Interviewer: The target is a diphthamide synthase domain-containing protein from Bacteroidota: MNNNLIPVVLNWSSGKDAALAYKLLQQDRYNVTQLLTTVNDEYDRVVMHGVREDLLDAQAERMGLPLIKVKLPAAPTDDAYRQAMQSTLTGLKEAGIHTAAFGDIFLEDLKIYREQQLAQVGFDAVFPLWEKDTRALVAMVEDAGIEAVIVCVNEKFLGKDFLGRKIGRDLLRDLPENVDPCGENGEFHTFVYNAPFFSSAVPVAEGEVVYKAYTQAEDDKDKWNTGFYFLDLLPAT

The starting binder is a nanobody: QLQLVESGGGLVQAGGSMRLSCAASRNIFFNLVGWHRQAPGKQRELVAKIEGKYIDYADSVKGRFTISRDNTKNTVYLQMNSLKVEDTAVYYCAARHSLIGGDYWGQGTQVTVSS

This is the structural model for those sequences.
């Protein structure tokens, strides 16, 4: 074993970017020893992605990695998020982990936010996908054997017919020109059901399609409210 | 506690210009930011927003108002040109936390356009 490998906690969103980040980290001077995911404690789902917690557990098991779930209330504040993350990262630092990795690609303000948050607890931040071409990243996901499906779409950018679509070059041909190939602007989110670093595939079935809007007033013509369609993936029997 | 604070409002003559600013109390990522306004006796309406790379304006302000952001200062701007009396309203800044969801609203700043 290489004694120079840097232990890393990977922010695990359950999606293709986190999976590709894992693969790239393991090919470099890093050793991913811990996964970390933010979940909504009221609904037992990954925040913003809507993936069931037991599917998240299934991914971690197949990767052979311990998973920390940062539990947040249904309507968390930034202060609650920051405090929960700082507490978790402080515990990881006491266990000898000083580096956190993220699958972010080009949102510079998000990168700065994460770096500042980590610096407050003495963590280094790593972004293995940073500023790579997003069409190329989709090809890399496909060529790496990372199998992911779309589980969330922003209705402003994509119709619900994209739910369940597999990430790959076929998807790239069908995406509208105004949609980022990796969904980095929040156009869509994915769930990885198989990868070469999984001991076996996560068996999944398609459940119901659910629509949710973040904010809406009944008698308000305000177009501030943006809706999402979610595909509720189920563990297969 | 994270806050959005508006500034730059006040009294201006019709045809004039004004720039509103909205500052977050600390560095934070918002994918969705925008400006709303509420005139007396009316419902709050969206004036302008930025969501990712997408910018949208209410029809009543297109060509006259410009939304922009400076993430290094955690600030969103609304440049208002060719102001009309019907632009008189309280203007509110709003943003959505992209990592956890949920909306933040400022306290509002009064804009009064006199004839």
């Amino acid at each position: 074993m290489n004694n120079n490998l840097i232990p890393v906690v990977l922010n695990w969103s359950s999606g293709k970017d986190a999976a590709l980040a894992y693969k790239l980290l393991q090919q470099d001077r890093y050793n991913v020893t811990q996964l970390l995911t933010t979940v909504n404690d009221e609904y037992d789902r990954v925040v913003m992605h809507g993936v069931r917690e037991d599917l998240l557990d299934a991914q971690a098991e197949r990767m052979g990695l311990p998973l920390i779930k940062v539990k947040l209330p249904a309507a968390p504040t930034d202060d609650a998020y920051r405090q929960a993350m700082q507490s978790t990262l402080t515990g990881l630092k006491e266990a000898g982990i000083h580096t956190a990795a993220f699958g972010d690609i080009f949102l510079e303000d998000l990168k700065i936010y994460r770096e500042q948050q980590l610096a407050q607890v003495g963590f280094d931040a790593v972004f293995p996908l940073w500023e790579k071409d997003t069409r190329a990243l989709v090809a890399m996901v496909e060529d790496a054997g990372i199998e992911a499906v779309i589980v969330c779409v922003n209705e402003k950018f994509l119709g619900k017919d994209f739910l369940g679509r597999k990430i790959g070059r076929d998807l790239l041909r069908d995406l509208p020109e105004n949609v980022d190939p990796c969904g980095e602007n929040g156009e869509f989110h994915t769930f990885v059901y198989n990868a070469p670093f999984f001991s076996s595939a996560v068996p999944v079935a398609e459940g119901e399609v659910v629509y949710k809007a973040y904010t809406q007033a009944e008698d308000d013509k305000d177009k501030w409210n943006t809706g999402f369609y979610f595909l509720d993936l189920l563990p297969a029997t | 506690q994270l806050q959005l604070v508006e500034s730059g409002g006040g009294l201006v003559q019709a045809g004039g210009s004004m720039r509103l600013s909205c500052a977050a109390s600390r560095n934070i990522f918002f994918n969705l930011v925008g400006w709303h306004r509420q005139a007396p006796g009316k419902q709050r309406e969206l004036v302008a927003k930025i969501e990712g790379k997408y910018i949208d304006y209410a029809d009543s302000v297109k060509g006259r108002f410009t939304i922009s952001r400076d993430n290094t200062k955690n600030t969103v701007y609304l440049q208002m040109n060719s102001l009309k009396v019907e632009d008189t309203a309280v203007y509110y800044c709003a943003a959505r936390h992209s990592l956890i969801g949920g909306d933040y609203w400022g306290q509002g700043t009064q804009v009064t356009v006199s004839s």

Where do they meet?

Designer: All structures and binding outcomes here come from a model rather than from measurement. Numbering runs sequentially along each chain, not by an antibody scheme. The binder's CDR1 and CDR3 meet helices bearing target Asp78, Tyr81, Asp109 and Tyr113. CDR2 faces loops around target Phe157 and Asn185, while framework and CDR residues gather around target Trp224.

Interviewer: Call the best design so far the template. What does the CDR2 swap p.Lys53Leu do?

Designer: Lys53 rests against target Asn178. Predicted binding hardly changes, so the template stays. Leucine only grazes target Asn185, suggesting that neither side chain contributes much.

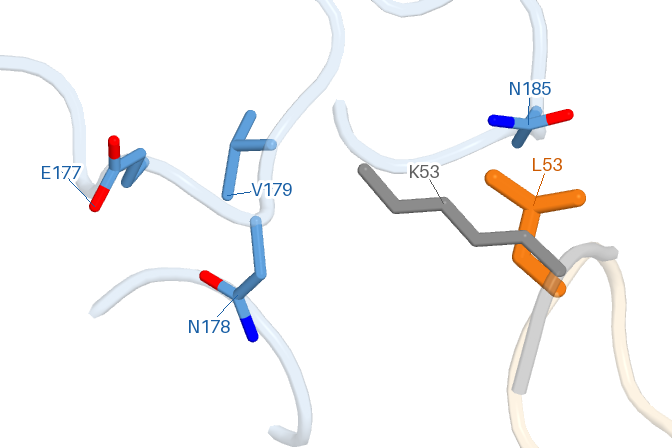
The swap p.Lys53Leu is shown with the old side chain gray, the new one orange, and target residues, including Asn178 and Asn185, blue. Each close-up shows one of several predicted models, with close polar atoms joined by dashes; only those that persist from model to model count as bonds in the text.

Interviewer: And p.Arg96Glu in CDR3?

Designer: Arg96 lies against target Tyr214. This candidate comes out far behind in the prediction and is dropped. No reliable pose emerges, but a negative charge may be unwelcome near the target's aspartate-rich loop leading to Trp224.

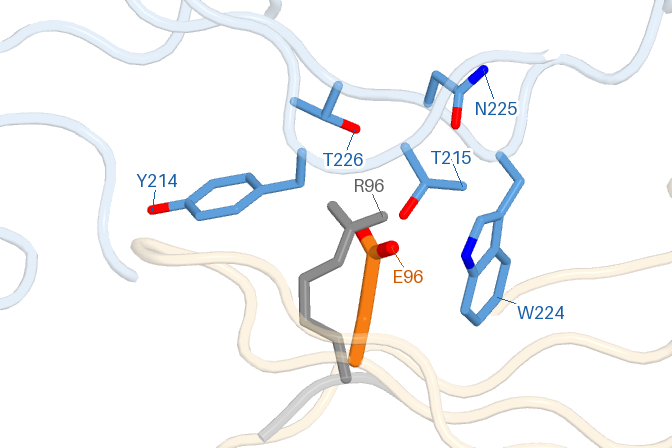
Overlaid on the template's pose, p.Arg96Glu appears with target Tyr214, Trp224 and Asn225.

Interviewer: What about p.Asn31Tyr in CDR1?

Designer: Asn31 hydrogen-bonds to the backbone of target Asn185. The swap is predicted to weaken binding greatly, so asparagine stays. The binder cannot be placed with confidence; perhaps the ring is too bulky here.

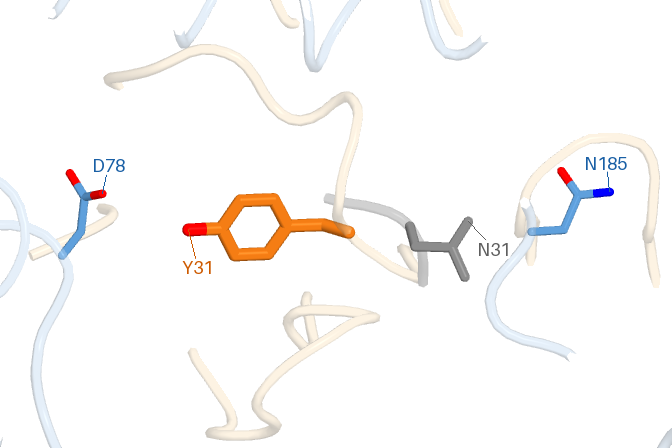
Target Asp78 and Asn185 accompany p.Asn31Tyr, laid onto the template's pose.

Interviewer: How does p.Ile100Trp in CDR3 fare?

Designer: Ile100 nestles against target Pro76, Thr77 and Tyr81. Tryptophan falls far behind in the prediction and is set aside. Its contacts are uncertain, but a space that suits isoleucine may not hold a large, rigid double ring.

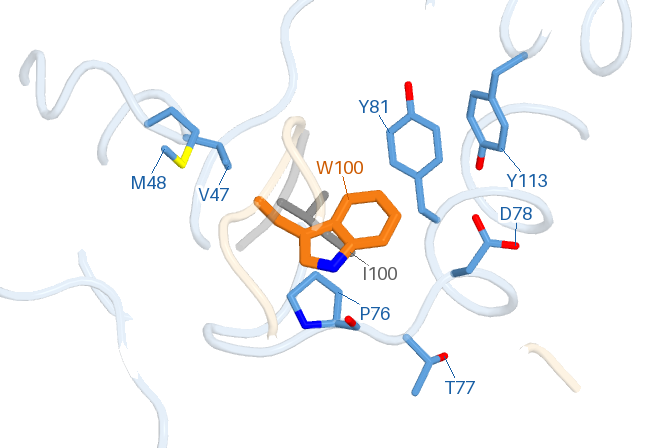
Here p.Ile100Trp is drawn with target Pro76, Thr77 and Tyr81.

Interviewer: What happens with p.Arg26Tyr in CDR1?

Designer: Arg26 forms salt bridges with target Asp78 and Asp79 but sits against the like-charged target Arg82. The prediction is about level, and arginine stays. Tyrosine touches and hydrogen-bonds to target Asp78 and Arg82, while binder Asn31 loses its bond to target Asn185. Reduced repulsion and the new bonds may offset the lost salt bridges.

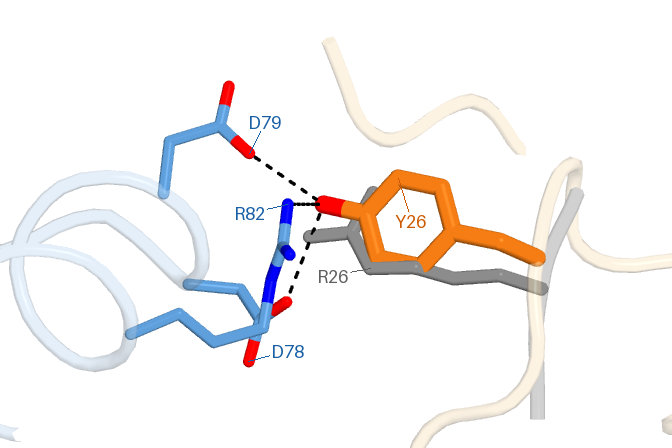
Target Asp78, Asp79 and Arg82 are shown around p.Arg26Tyr.

Interviewer: And p.Gly102Thr in CDR3?

Designer: Gly102 makes no lasting contact with the target. The swap is predicted to strengthen binding, and this candidate becomes the template. Threonine hydrogen-bonds to the backbone of target Pro76, plausibly anchoring CDR3. Elsewhere, binder Arg96 gains a hydrogen bond to target Asn225, and binder Asn31 loses its bond to target Asn185, so that bond seems dispensable.

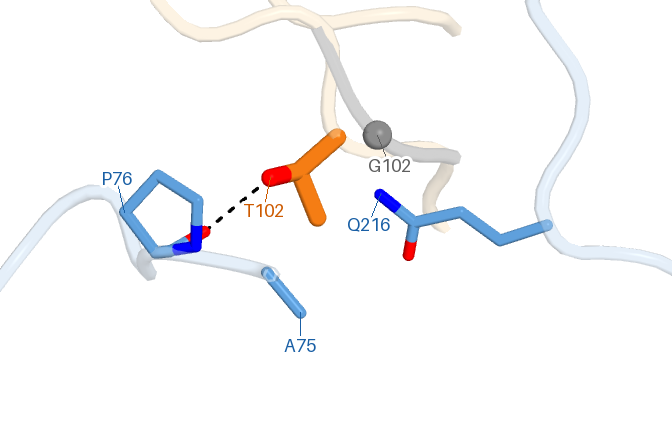
This view shows p.Gly102Thr with target Ala75, Pro76 and Gln216.

Interviewer: What does p.Gly52Tyr do in CDR2?

Designer: Gly52 just brushes target Asn185. Tyrosine comes out ahead in the prediction and joins Thr102 in the template. Its ring lies against target Leu107, Asn185 and Gly186, probably covering surface that glycine leaves bare.

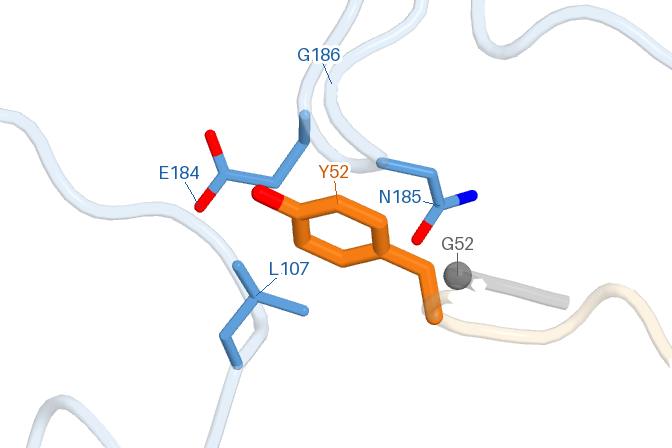
The swap p.Gly52Tyr appears beside target Leu107, Asn185 and Gly186.

Interviewer: How does p.Arg26Tyr fare on this template?

Designer: Arg26 still pairs with target Asp78 and Asp79, close to Arg82. Predicted binding is again about the same, and the swap is left out. Tyrosine touches and hydrogen-bonds to target Asp78. Binder Lys49 gains a hydrogen bond to the backbone of target Trp224, while binder Arg44 loses a salt bridge with target Asp219. The gains and losses may cancel.

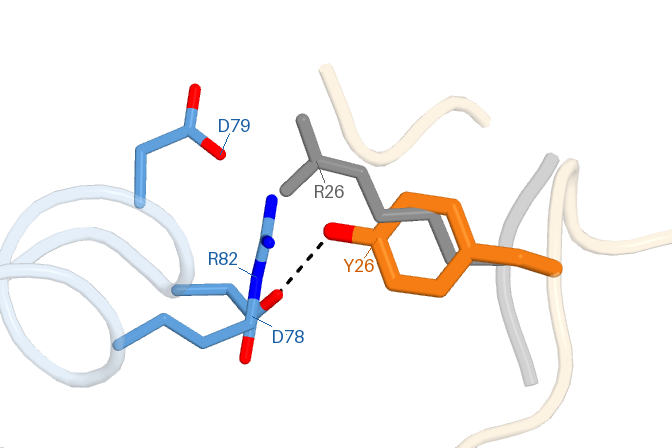
On this template, p.Arg26Tyr is drawn with target Asp78, Asp79 and Arg82.

Interviewer: What about its neighbour, with p.Asn27Phe?

Designer: In the template, Asn27 only skims target Ile112, Tyr113 and Gln116. The prediction shows no real change, so asparagine remains. Phenylalanine settles against target Asp109, Ile112 and Tyr113, and the bond from binder Lys49 to target Trp224 appears again. The contacts do not explain why the added packing brings nothing.

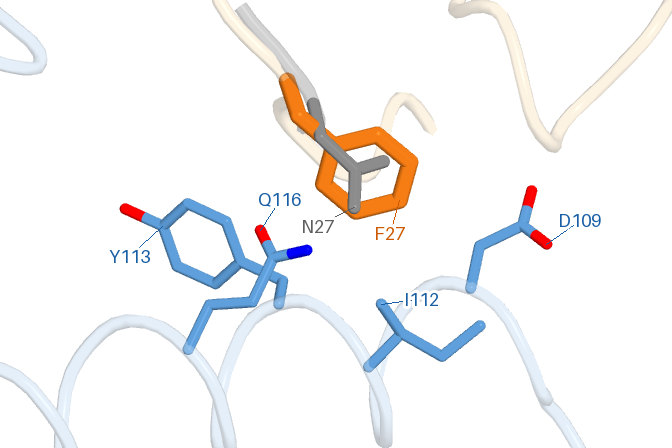
Target Asp109, Ile112, Tyr113 and Gln116 frame p.Asn27Phe.

Interviewer: And p.Leu99Ile in CDR3?

Designer: Leu99 sits among target Tyr81, Leu110 and Tyr113. The candidate comes out level in the prediction and is not adopted. Isoleucine meets the same residues, and binder Lys49 again bonds to target Trp224. This hydrophobic patch apparently accepts either branching pattern.

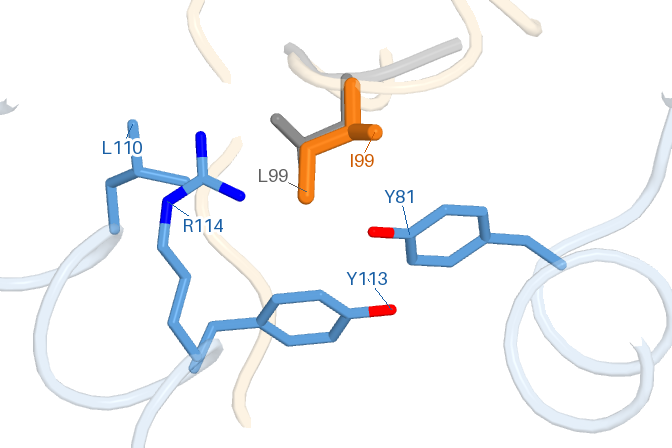
Here p.Leu99Ile appears with target Tyr81, Leu110 and Tyr113.

Interviewer: What happens with p.Glu51Asn in CDR2?

Designer: Glu51 hydrogen-bonds to target Asn154 and Thr226 and leans on the latter. Predicted binding holds steady, as does the template. The shorter asparagine scarcely reaches either partner. Those bonds may be worth little over bonds to water, or the link from binder Lys49 to target Trp224, gained here too, may compensate.

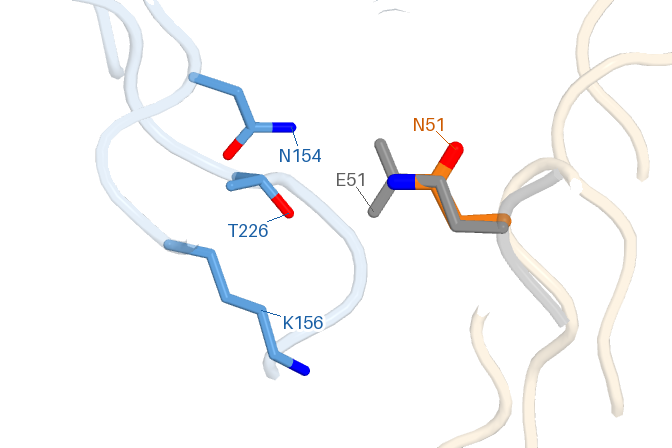
This view places p.Glu51Asn beside target Asn154, Lys156 and Thr226.

Interviewer: How about p.Phe29Ser in CDR1?

Designer: Phe29 presses against target Leu107, Asp109 and Leu110. Serine is predicted to strengthen binding and enters the template. It still touches target Asp109 and Leu110, and now hydrogen-bonds to Asp109. That aspartate also gains a hydrogen bond from the backbone of binder Phe30 and a salt bridge with binder Arg69, while the backbone of binder Asn27 bonds to target Arg82. A small polar residue probably suits the carboxylate better than a greasy ring and lets the loop settle.

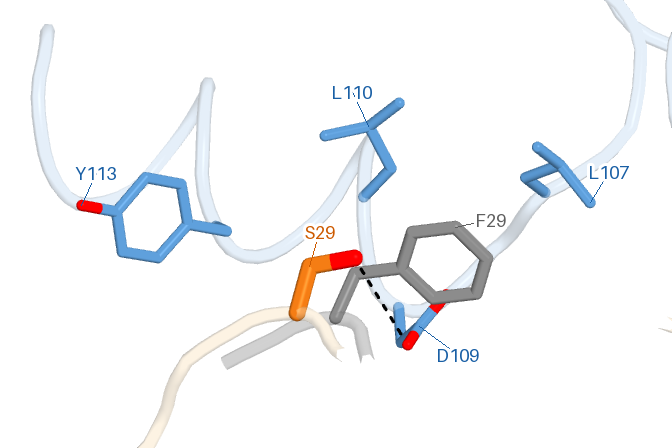
The swap p.Phe29Ser is shown with target Leu107, Asp109 and Leu110.

Interviewer: What does p.Tyr54His do in CDR2?

Designer: Tyr54 rests on target Phe157 and hydrogen-bonds to target Glu187 and the backbone of target Asn178. The prediction barely moves, so tyrosine stays. Histidine keeps only the Phe157 contact. Binder His36 gains a hydrogen bond to target Asp222, while binder Lys53 loses one to the backbone of target Asn178. Ring packing may matter more here than tyrosine's hydrogen bonds.

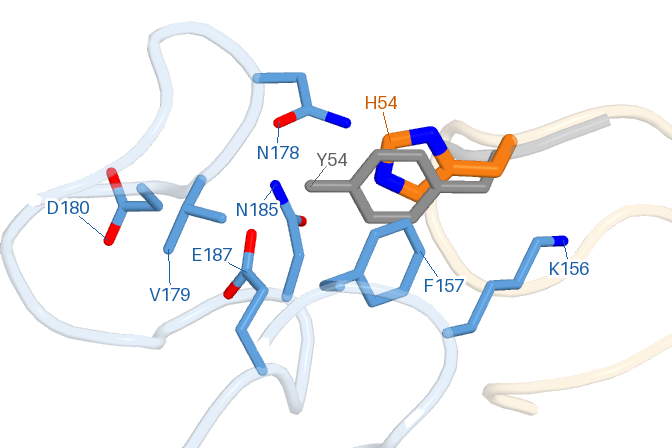
Target Phe157, Asn178 and Glu187 are drawn around p.Tyr54His.

Interviewer: And p.Leu32Lys in CDR1?

Designer: Leu32 lies against target Trp224. Lysine comes out neither ahead nor behind in the prediction, and leucine is retained. Lysine keeps that contact and hydrogen-bonds to the tryptophan's backbone, while binder Asp103 also comes to rest against Trp224. Lysine's long carbon chain may stand in for leucine.

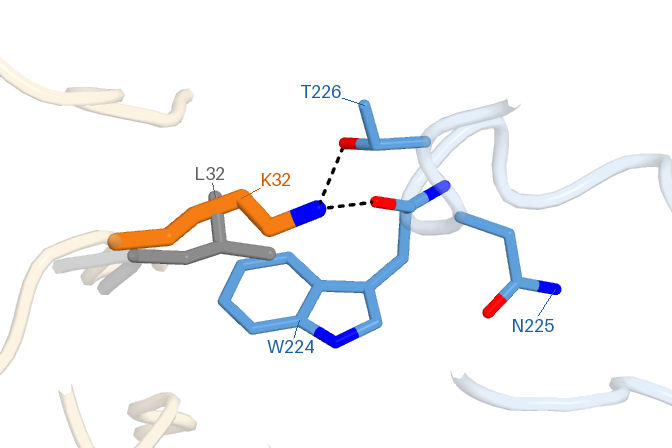
Here p.Leu32Lys is shown with target Trp224, Asn225 and Thr226.

Interviewer: What about p.Tyr54Trp?

Designer: Tyr54 has the same contacts with target Phe157, Asn178 and Glu187. Predicted binding is essentially unchanged, and the template stands. Like histidine, tryptophan keeps only the Phe157 contact, which supports the idea that an aromatic ring is enough.

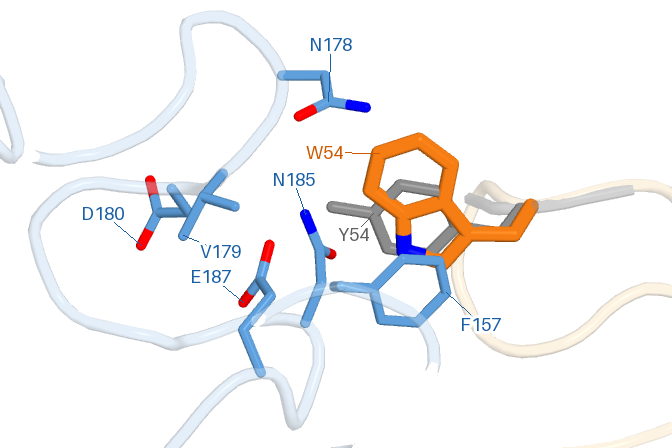
This view shows p.Tyr54Trp with target Phe157, Asn178 and Glu187.

Interviewer: Which candidate is best overall?

Designer: The one carrying p.Phe29Ser, p.Gly52Tyr and p.Gly102Thr. It has a confidently modelled interface and comes out far ahead of the start in the prediction: QLQLVESGGGLVQAGGSMRLSCAASRNISFNLVGWHRQAPGKQRELVAKIEYKYIDYADSVKGRFTISRDNTKNTVYLQMNSLKVEDTAVYYCAARHSLIGTDYWGQGTQVTVSS

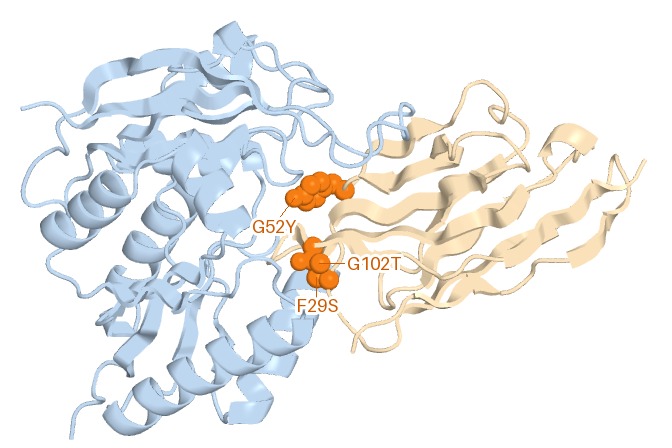
The whole complex shows the target in pale blue and the binder in pale orange, with Ser29, Tyr52 and Thr102 side chains as orange spheres.

Interviewer: What does this target want from a binder?

Designer: The predictions favor a small polar residue at binder position 29 for target Asp109, an aromatic at 52 against target Leu107 and Asn185, and a hydrogen-bonding side chain at 102 for the backbone of target Pro76. Around these, the modelled interface rests on medium-sized aliphatic residues at binder 99 and 100 near target Tyr81, a ring at 54 on target Phe157, and packing from binder 32, 36, 46, 49 and 94 around target Trp224. Binder positions 26, 27, 32, 51, 53, 54 and 99 tolerate the swaps described without predicted gain, so extra contacts alone promise little. Avoid an acidic replacement for binder Arg96 and bulky rings at 31 or 100, where the swaps are predicted to weaken binding sharply.